# Minibinder mutations against a GDSL-type esterase/lipase

The target was a GDSL-type esterase/lipase family protein from Peribacillus butanolivorans.

Target sequence: MDQLEGNQINTKLDKADTFIVYIGTNDLINSNGGNLKKISDQKINDGKREYIDHLHKILSTLLKKNKKANILVVGLYNPKKDDQRLEKHVHDYNQSVNEVVEEDKRMIFIPTNDLFENKKKKEYFSDKIHPNEKGYQLITNRF

Starting binder: SRIREALLALFLGGKPDVEVEPVPIDGPTVRIIVVTPEDDPDLLIFITNDLPPEFIERLRRRR

Co-folded model of the target and the binder:
Amino acid sequence: MDQLEGNQINTKLDKADTFIVYIGTNDLINSNGGNLKKISDQKINDGKREYIDHLHKILSTLLKKNKKANILVVGLYNPKKDDQRLEKHVHDYNQSVNEVVEEDKRMIFIPTNDLFENKKKKEYFSDKIHPNEKGYQLITNRF
Amino acid sequence: SRIREALLALFLGGKPDVEVEPVPIDGPTVRIIVVTPEDDPDLLIFITNDLPPEFIERLRRRR
């Protein structure tokens, strides 16, 4: 069951002026077994199809329930420094997200991975997955 | 921009009016966060599964 078709929230979806969809990095991590210690290219590639299908359904539902608002889709970022495999997967996920976003002019891709490119990750992440306050500050600067 | 200010308040501990509704589903879980800034009539809806649980709990306590 799609949670966006739930009862309570439906009364607010058509009234929104802006949607921000901030999902994806957790989905990539979960496709790799819940952590980034040992990267499986195959599991992450397989997981991308499920993630993109899920994202597409969320976006389609928002477009149907609200005919005016823009939908800002926040890109994935790589929390792990010096991992070229993971960087490639993040780039691949983001490329697929952008292709979905291009299907409707109300959907706008907001890239975030480049914000962390030249940063010491320890200063911007609270653990190996989530940004800290400084990391979130960088993300908000993209808006 | 109004969006940037709302996100700064949301992420960095400001006091937006927020409603956080967990959706009880099997499979990937997302959170829907409704933000209505006090001085801004715009309604911002934030849909996420990338925020840590303790962050969501802090938002609920502000209500």

All structures and binding effects described here were predicted by computer, and none was measured in a laboratory.

Trial 1. The starting binder received F11V, V30L, L44P and N49Q. F11 had rested on the target's Y136 and T140, V30 had grazed I23 and H54, L44 had covered T18 and I20, and N49 had hydrogen-bonded to Y22, N26 and D27. Predicted binding was much weaker, and no reliable complex emerged. Proline was a plausible cause, since it distorts strands and L44 lay in the binder strand that paired with the target's T18–Y22 strand. The starting design remained the incumbent.

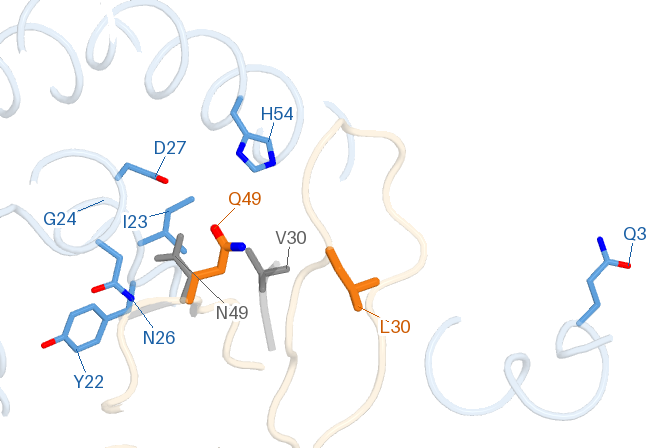
N49Q and V30L near the target's Q3, Y22, N26, D27 and H54, with old side chains gray, new ones orange and target residues blue. Throughout, dashed lines are the polar contacts of just the one model drawn; the text counts only contacts that most of the models share.

Trial 2. L7A shortened a helix residue that touched the target's I20, T140 and F143, while L12P replaced a loop residue lying against E133. The pair weakened predicted binding. A7 no longer reached I20, P12 had no consistent contact, and the binder's S1 and R4 lost hydrogen bonds to the target's F143 backbone. With less hydrophobic bulk, the helix probably sat less securely.

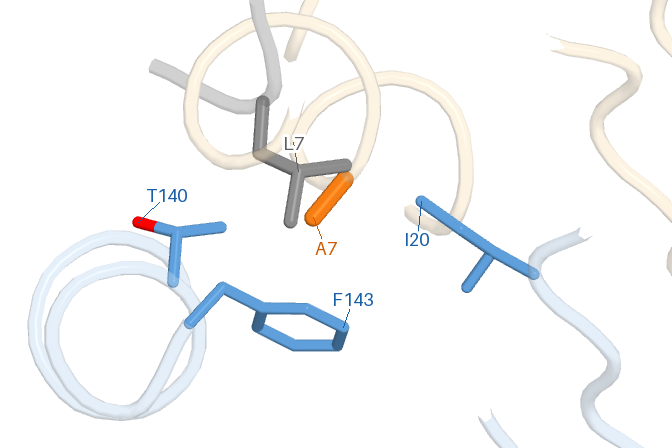
L7A beside the target's I20, T140 and F143.

Trial 3. K15D reversed the charge of a loop residue with no regular target contact. L43I altered a strand residue that touched the target's K15 and A16 and made backbone hydrogen bonds to D17 and T18. Predicted binding was stronger, and this became the incumbent. I43 kept the backbone bonds and A16 but left the target's K15, while the binder's D15 stayed off the interface and its E21 met the target's I9. Isoleucine's preference for strands may have helped, though the contacts offered no clear explanation.

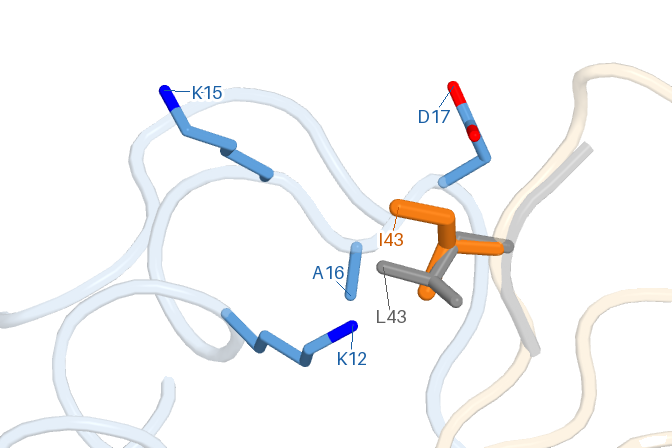
L43I with the target's K12, K15, A16 and D17.

Trial 4. I45K and F46M changed the middle of the pairing strand. I45 had nestled among the target's K12, L13, A16 and F19, bonding through its backbone to T18 and I20, and F46 had leaned on I20. Predicted binding fell sharply, with no dependable binding mode. Placing a charge in the largely hydrophobic site around I45 was the likelier problem.

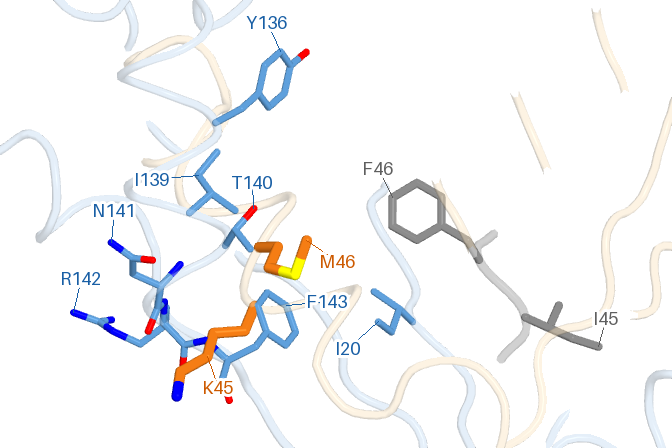
I45K and F46M overlaid on the earlier pose, with the target's I20, Y136, T140 and F143.

Trial 5. L44K and L51V replaced a strand leucine touching the target's T18 and a loop leucine touching Y22. The result was weaker predicted binding. V51 still met Y22, whereas K44 left T18 to form a salt bridge with D17. The target's K12 also switched its salt bridge from the binder's E19 to E21. An exposed ion pair may have been a poor trade for nonpolar packing along the strand.

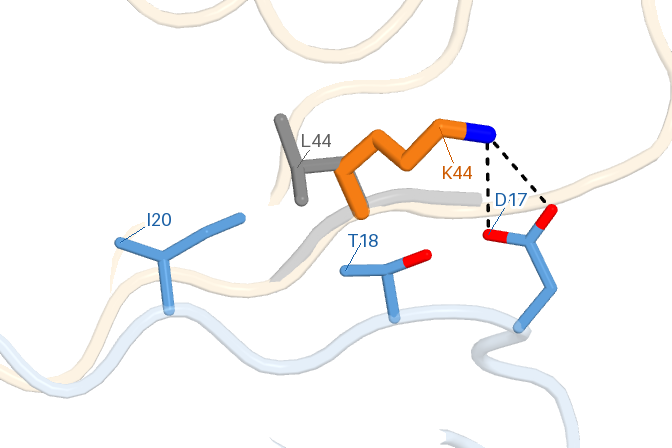
L44K near the target's D17, T18 and I20.

Trial 6. V23E changed a loop residue with no lasting target contact, and F46M changed the strand residue over the target's I20. Predicted binding strengthened, giving a new incumbent. E23 remained clear of the target, but M46 reached both I20 and Y22, and the binder's V30 gained a backbone hydrogen bond to the target's Q3. Flexible methionine may have fitted this surface better than a rigid ring, although V23E could have contributed. The result also pointed to I45K as the liability in trial 4.

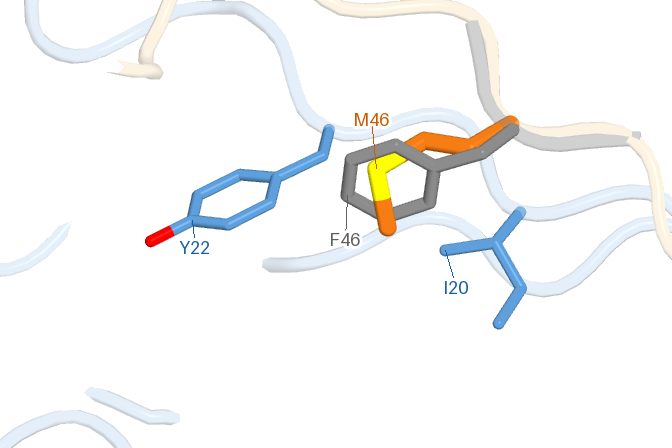
F46M against the target's I20 and Y22.

Trial 7. I3F and R4P altered the start of the helix. I3 had contacted the target's T18, L72 and F143, while R4 had touched T140 and N141 and hydrogen-bonded to the N141 backbone. Predicted binding came out weaker. F3 only brushed T18, and P4 only brushed T140. The ring may have been too bulky for its site, and proline could not supply arginine's reach or hydrogen bond.

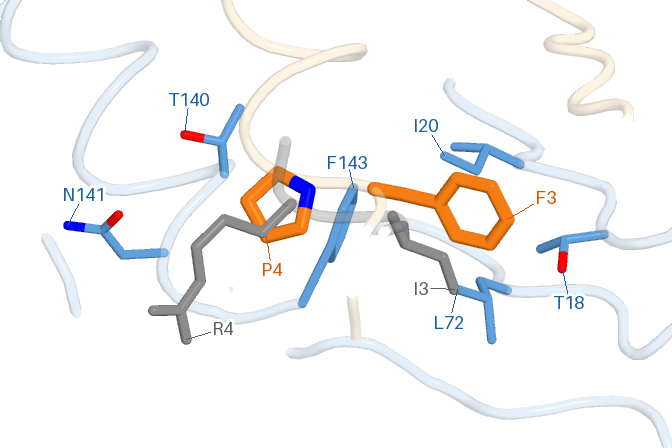
I3F and R4P with the target's T18, L72, T140, N141 and F143.

Trial 8. I3V trimmed the same helix residue over the target's T18, L72 and F143, and P52S replaced a loop proline beside H130. Predicted binding was essentially unchanged, so the incumbent stayed. V3 kept T18 and F143 while giving up L72, and S52 still touched H130. Neither the L72 contact nor the proline ring appeared essential.

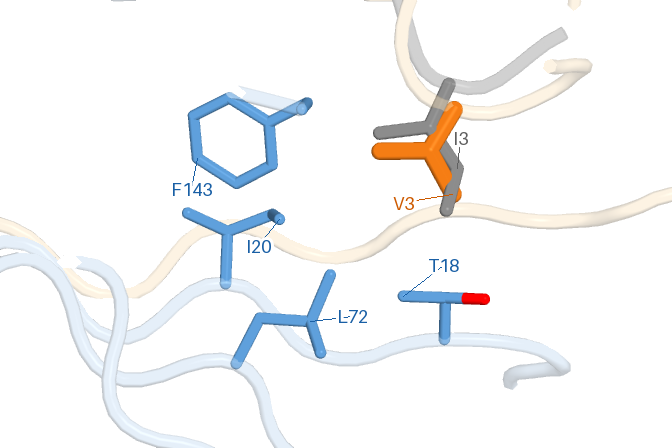
I3V among the target's T18, I20, L72 and F143.

Trial 9. I3H was combined with D50K. I3 had occupied the site formed by the target's T18, L72 and F143. The loop residue D50 had lain against Y22, I23 and T25 and hydrogen-bonded to the backbone of G24, T25 and N26. Predicted binding was far weaker, and the binder found no credible placement. Aspartate can accept hydrogen bonds from a run of backbone NH groups, which lysine cannot do. That loss was a likely cause, though a polar ring at position 3 may have added to it.

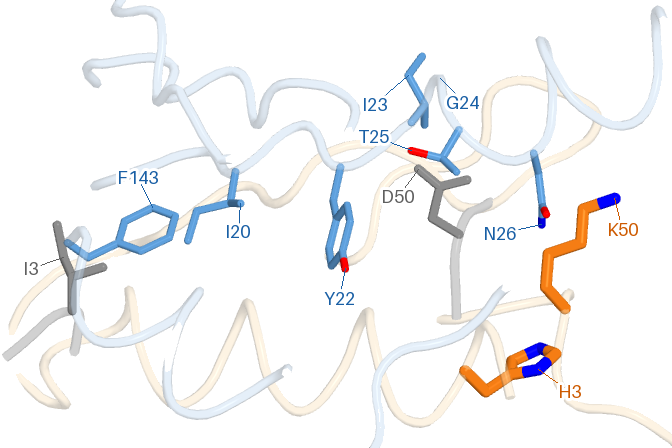
D50K and I3H overlaid on the earlier pose, with the target's Y22, G24, T25, N26 and F143.

Trial 10. I3V and P52S returned, at the positions facing the target's T18, L72 and F143 and its H130, together with L8Q and I25V. L8 had touched the target's T140 from the helix, while the loop residue I25 had no persistent contact. Predicted binding was stronger, and the incumbent took on all four mutations. Q8 kept T140 and added a hydrogen bond to N141, the binder's L12 spread onto the target's Y136 and Q137, and V25 made no contact. Because I3V and P52S had been neutral together, glutamine's fit to this polar edge was the most plausible gain, though I25V was not excluded.

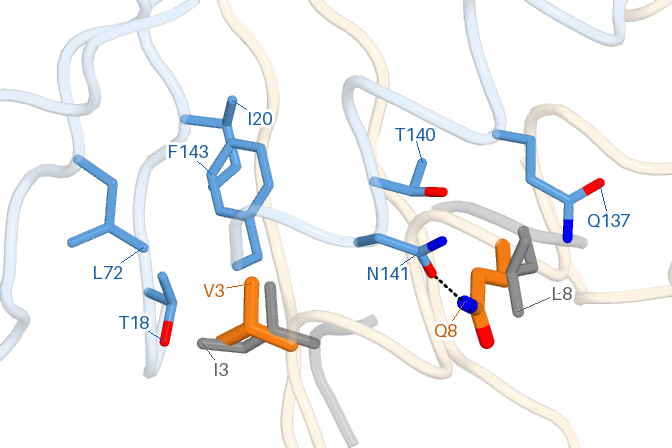
I3V and L8Q with the target's T18, Q137, T140, N141 and F143.

Trial 11. P28E replaced a loop proline that skimmed the target's Q3, and I32V shortened a residue in the binder's second strand that rested on L4 and I9. Predicted binding dropped steeply, leaving no trustworthy complex. Valine may have covered that hydrophobic patch too poorly, but the two mutations were not separated.

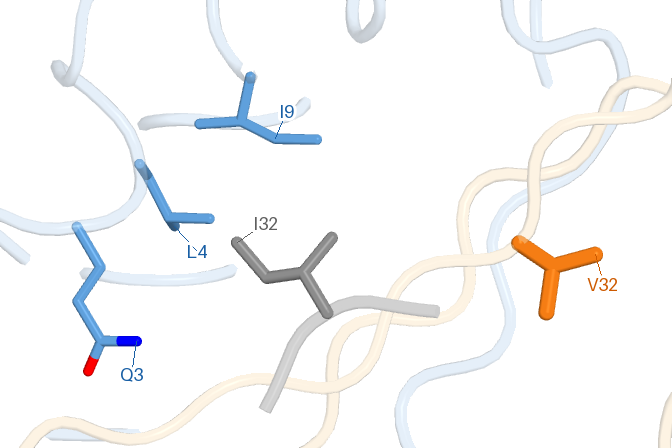
I32V overlaid on the earlier pose, with the target's Q3, L4 and I9.

Trial 12. The mutations were Q8F, P24I, I43V and L51T. Q8 had engaged the target's T140 and N141, P24 had grazed Q3, I43 had touched A16 while pairing with D17 and T18, and L51 had met Y22. Together they made predicted binding weaker. V43 and T51 preserved their contacts, and I24 had none. F8 lost the N141 hydrogen bond and only skimmed Q137 and T140, while the binder's L7 came away from the target's I20 and T140. A ring at position 8 may have unsettled the helix.

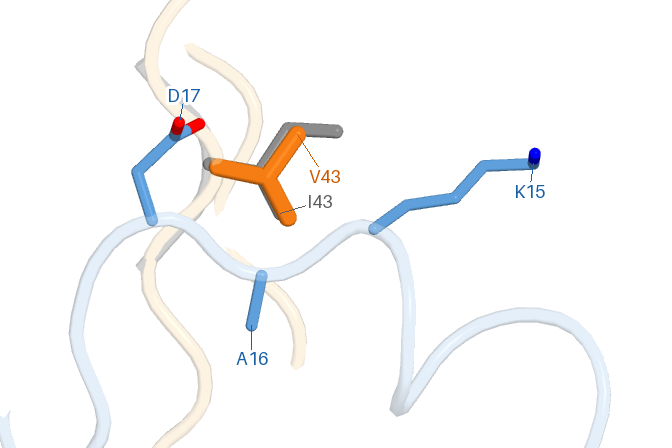
I43V beside the target's K15, A16 and D17.

Trial 13. D26P and P28E changed one loop, where D26 had no regular contact and P28 lightly touched the target's Q3. Predicted binding stayed about level, and the incumbent was retained. Neither new residue engaged the target, and the binder's R4 lost a hydrogen bond to the target's F143 backbone without evident cost. Tolerance of P28E here made I32V the stronger suspect in trial 11, unless D26P had compensated.

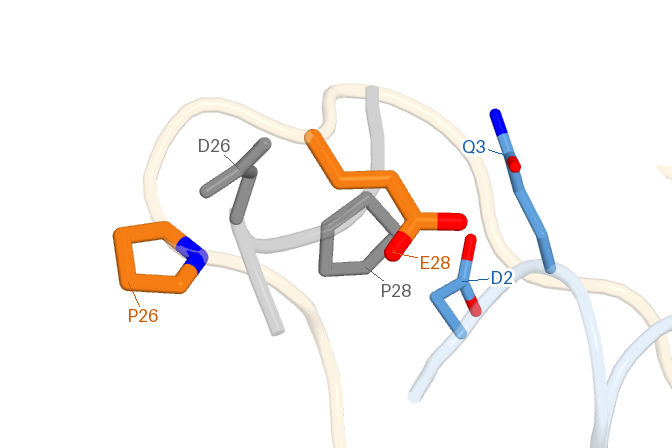
P28E and D26P near the target's D2 and Q3.

Trial 14. L44V and I45T altered neighbors in the pairing strand. L44 had covered the target's I20, and I45 had filled the site between K12, L13, A16 and F19. Predicted binding was much weaker, with no convincing pose. Both replacements generally suit strands, so lost hydrophobic bulk and threonine's hydroxyl were likelier causes than backbone preference.

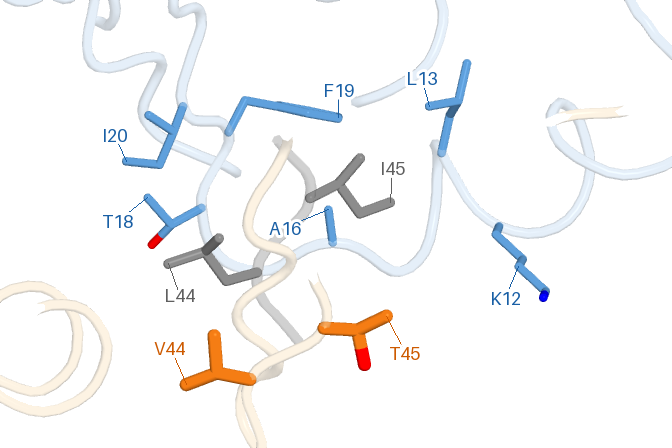
I45T and L44V overlaid on the earlier pose, with the target's L13, A16, F19 and I20.

Trial 15. I32M and L44M put methionine at the strand positions facing the target's L4 and I9 and its I20, respectively. The change greatly weakened predicted binding, and no reliable arrangement was found. Both sites remained hydrophobic, which suggested that at least one depended on the shape of its branched side chain.

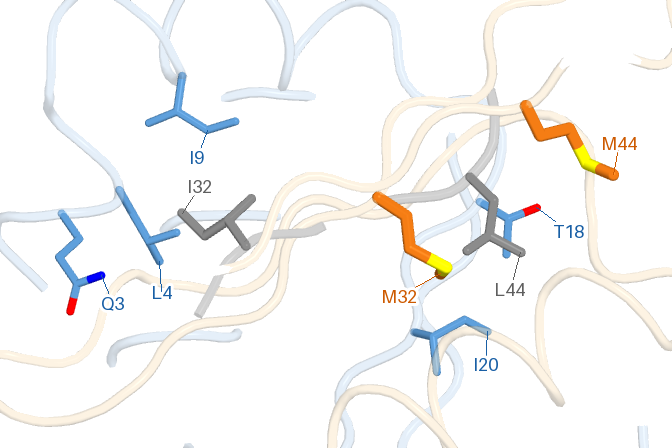
L44M and I32M overlaid on the earlier pose, with the target's L4, I9, T18 and I20.

Trial 16. V3F, R4L and F11N changed the helix, and M46V changed the pairing strand. V3 had touched the target's T18 and F143, R4 had hydrogen-bonded to the F143 backbone, F11 had lain on Y22 and Y136, and M46 had spanned I20 and Y22. Predicted binding was far weaker. F3 traded T18 for L72, L4 moved onto T140 and N141 without a hydrogen bond, N11 bonded to Q137 instead of covering the tyrosines, and V46 reached only I20. Uncovering the target's Y22 from both helix and strand probably cost more than the new contacts returned.

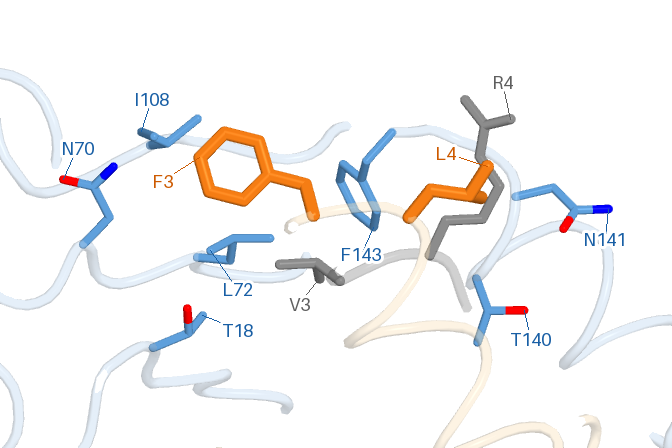
V3F and R4L with the target's T18, L72, T140, N141 and F143.

Trial 17. L12S, P22R, T29P and V30K all fell in loops. L12 had rested on the target's E133, Y136 and Q137, P22 had no consistent contact, and T29 and V30 had made backbone hydrogen bonds to Q3. A large drop in predicted binding followed, with no dependable pose. Serine offered little packing surface, and proline may have distorted the loop holding Q3, but the cause could not be narrowed to one mutation.

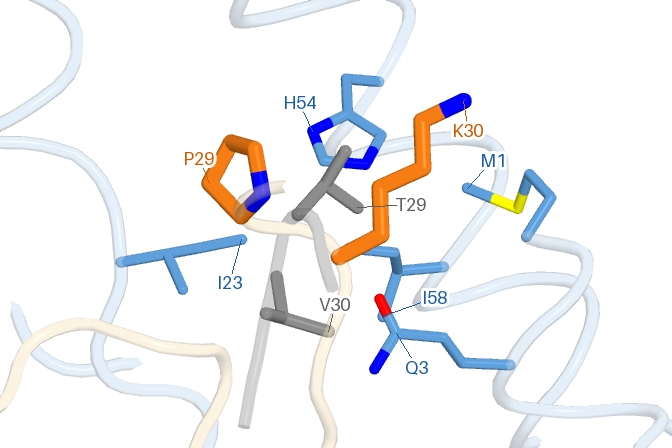
V30K and T29P overlaid on the earlier pose, with the target's M1, Q3, I23, H54 and I58.

Trial 18. E21P replaced a loop residue touching the target's I9, and L44E replaced the strand leucine over I20. Predicted binding became much weaker, and the complex could not be placed with confidence. Glutamate would have put a charge against the target's hydrophobic I20 and near its acidic D17, a likely penalty alongside any strain from proline.

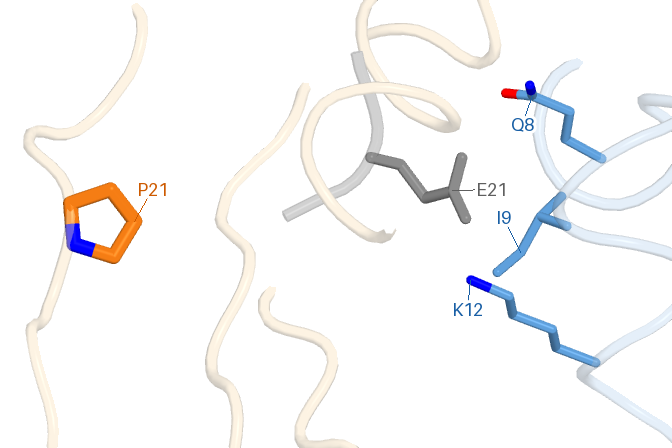
E21P overlaid on the earlier pose, with the target's Q8, I9 and K12.

Trial 19. L12S, I32V, I43L and I45V were combined. L12 had touched the target's E133, Y136 and Q137, I32 had covered L4 and I9, I43 had met A16, and I45 had contacted K12, L13, A16 and F19. Predicted binding was far weaker. S12 only grazed Q137, V32 lost L4, and V45 lost K12 and L13, while L43 regained the target's K15 but dropped a hydrogen bond to D17. The strand pairing largely survived, which suggested that it could not compensate for thinner side-chain packing.

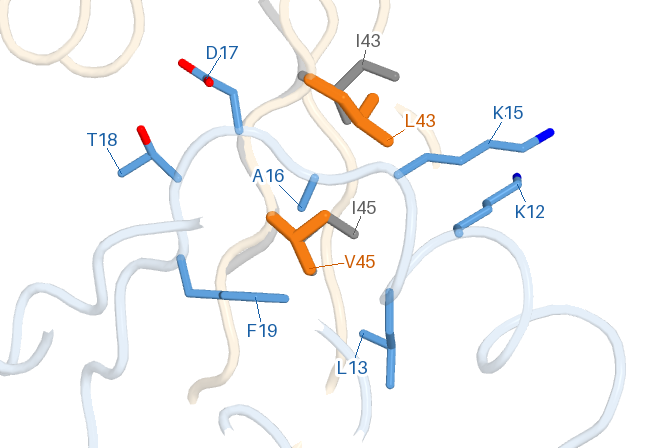
I45V and I43L with the target's K12, L13, K15, A16, D17 and F19.

The design from trial 10 was the best overall, with a confidently modelled interface and much stronger predicted binding than the start. It carried I3V, L8Q, K15D, V23E, I25V, L43I, F46M and P52S.

Final binder: SRVREALQALFLGGDPDVEVEPEPVDGPTVRIIVVTPEDDPDILIMITNDLSPEFIERLRRRR

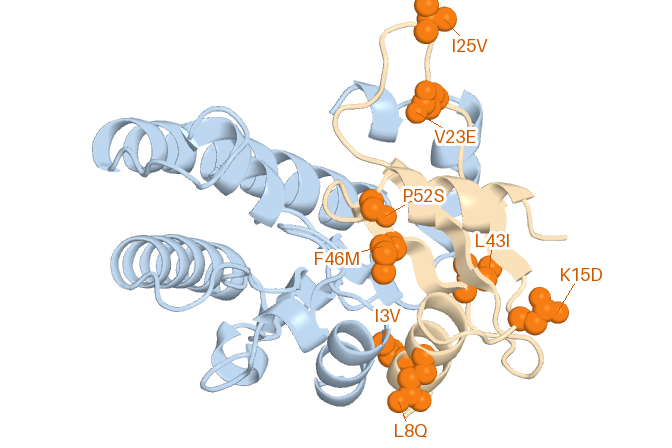
The final complex, with the target pale blue, the binder pale orange and side chains that differ from the start as orange spheres.

The predictions favored a binder whose residues 43–49 paired with the target's D17–Y22 segment and covered it with well-fitted hydrophobic side chains. These were isoleucine at 43 by the target's A16, leucine at 44 over I20, isoleucine at 45 against L13 and F19, and methionine at 46 across I20 and Y22. Beyond the strand, the binder's N49 and D50 supplied short polar side chains for the target's G24–D27 region, and its I32 covered the target's L4 and I9.

Along the binder's helix, the favored residues were valine or isoleucine at 3 and leucine at 7 against the target's F143, with arginine at 4 and glutamine at 8 to hydrogen-bond around N141–F143. Phenylalanine at 11 and leucine at 12 covered the target's Y136 and its neighbors. Binder loop positions 26, 28 and 52 appeared more forgiving.

The changes to avoid were charge or proline in the pairing strand, rings at 3 or 8, lysine at 50, and smaller side chains at 7, 11, 12, 32 or 45. Every variant that altered the binder's I32, L44 or I45 had weaker predicted binding. Because mutations were always tested in groups, each single-position preference remained an inference.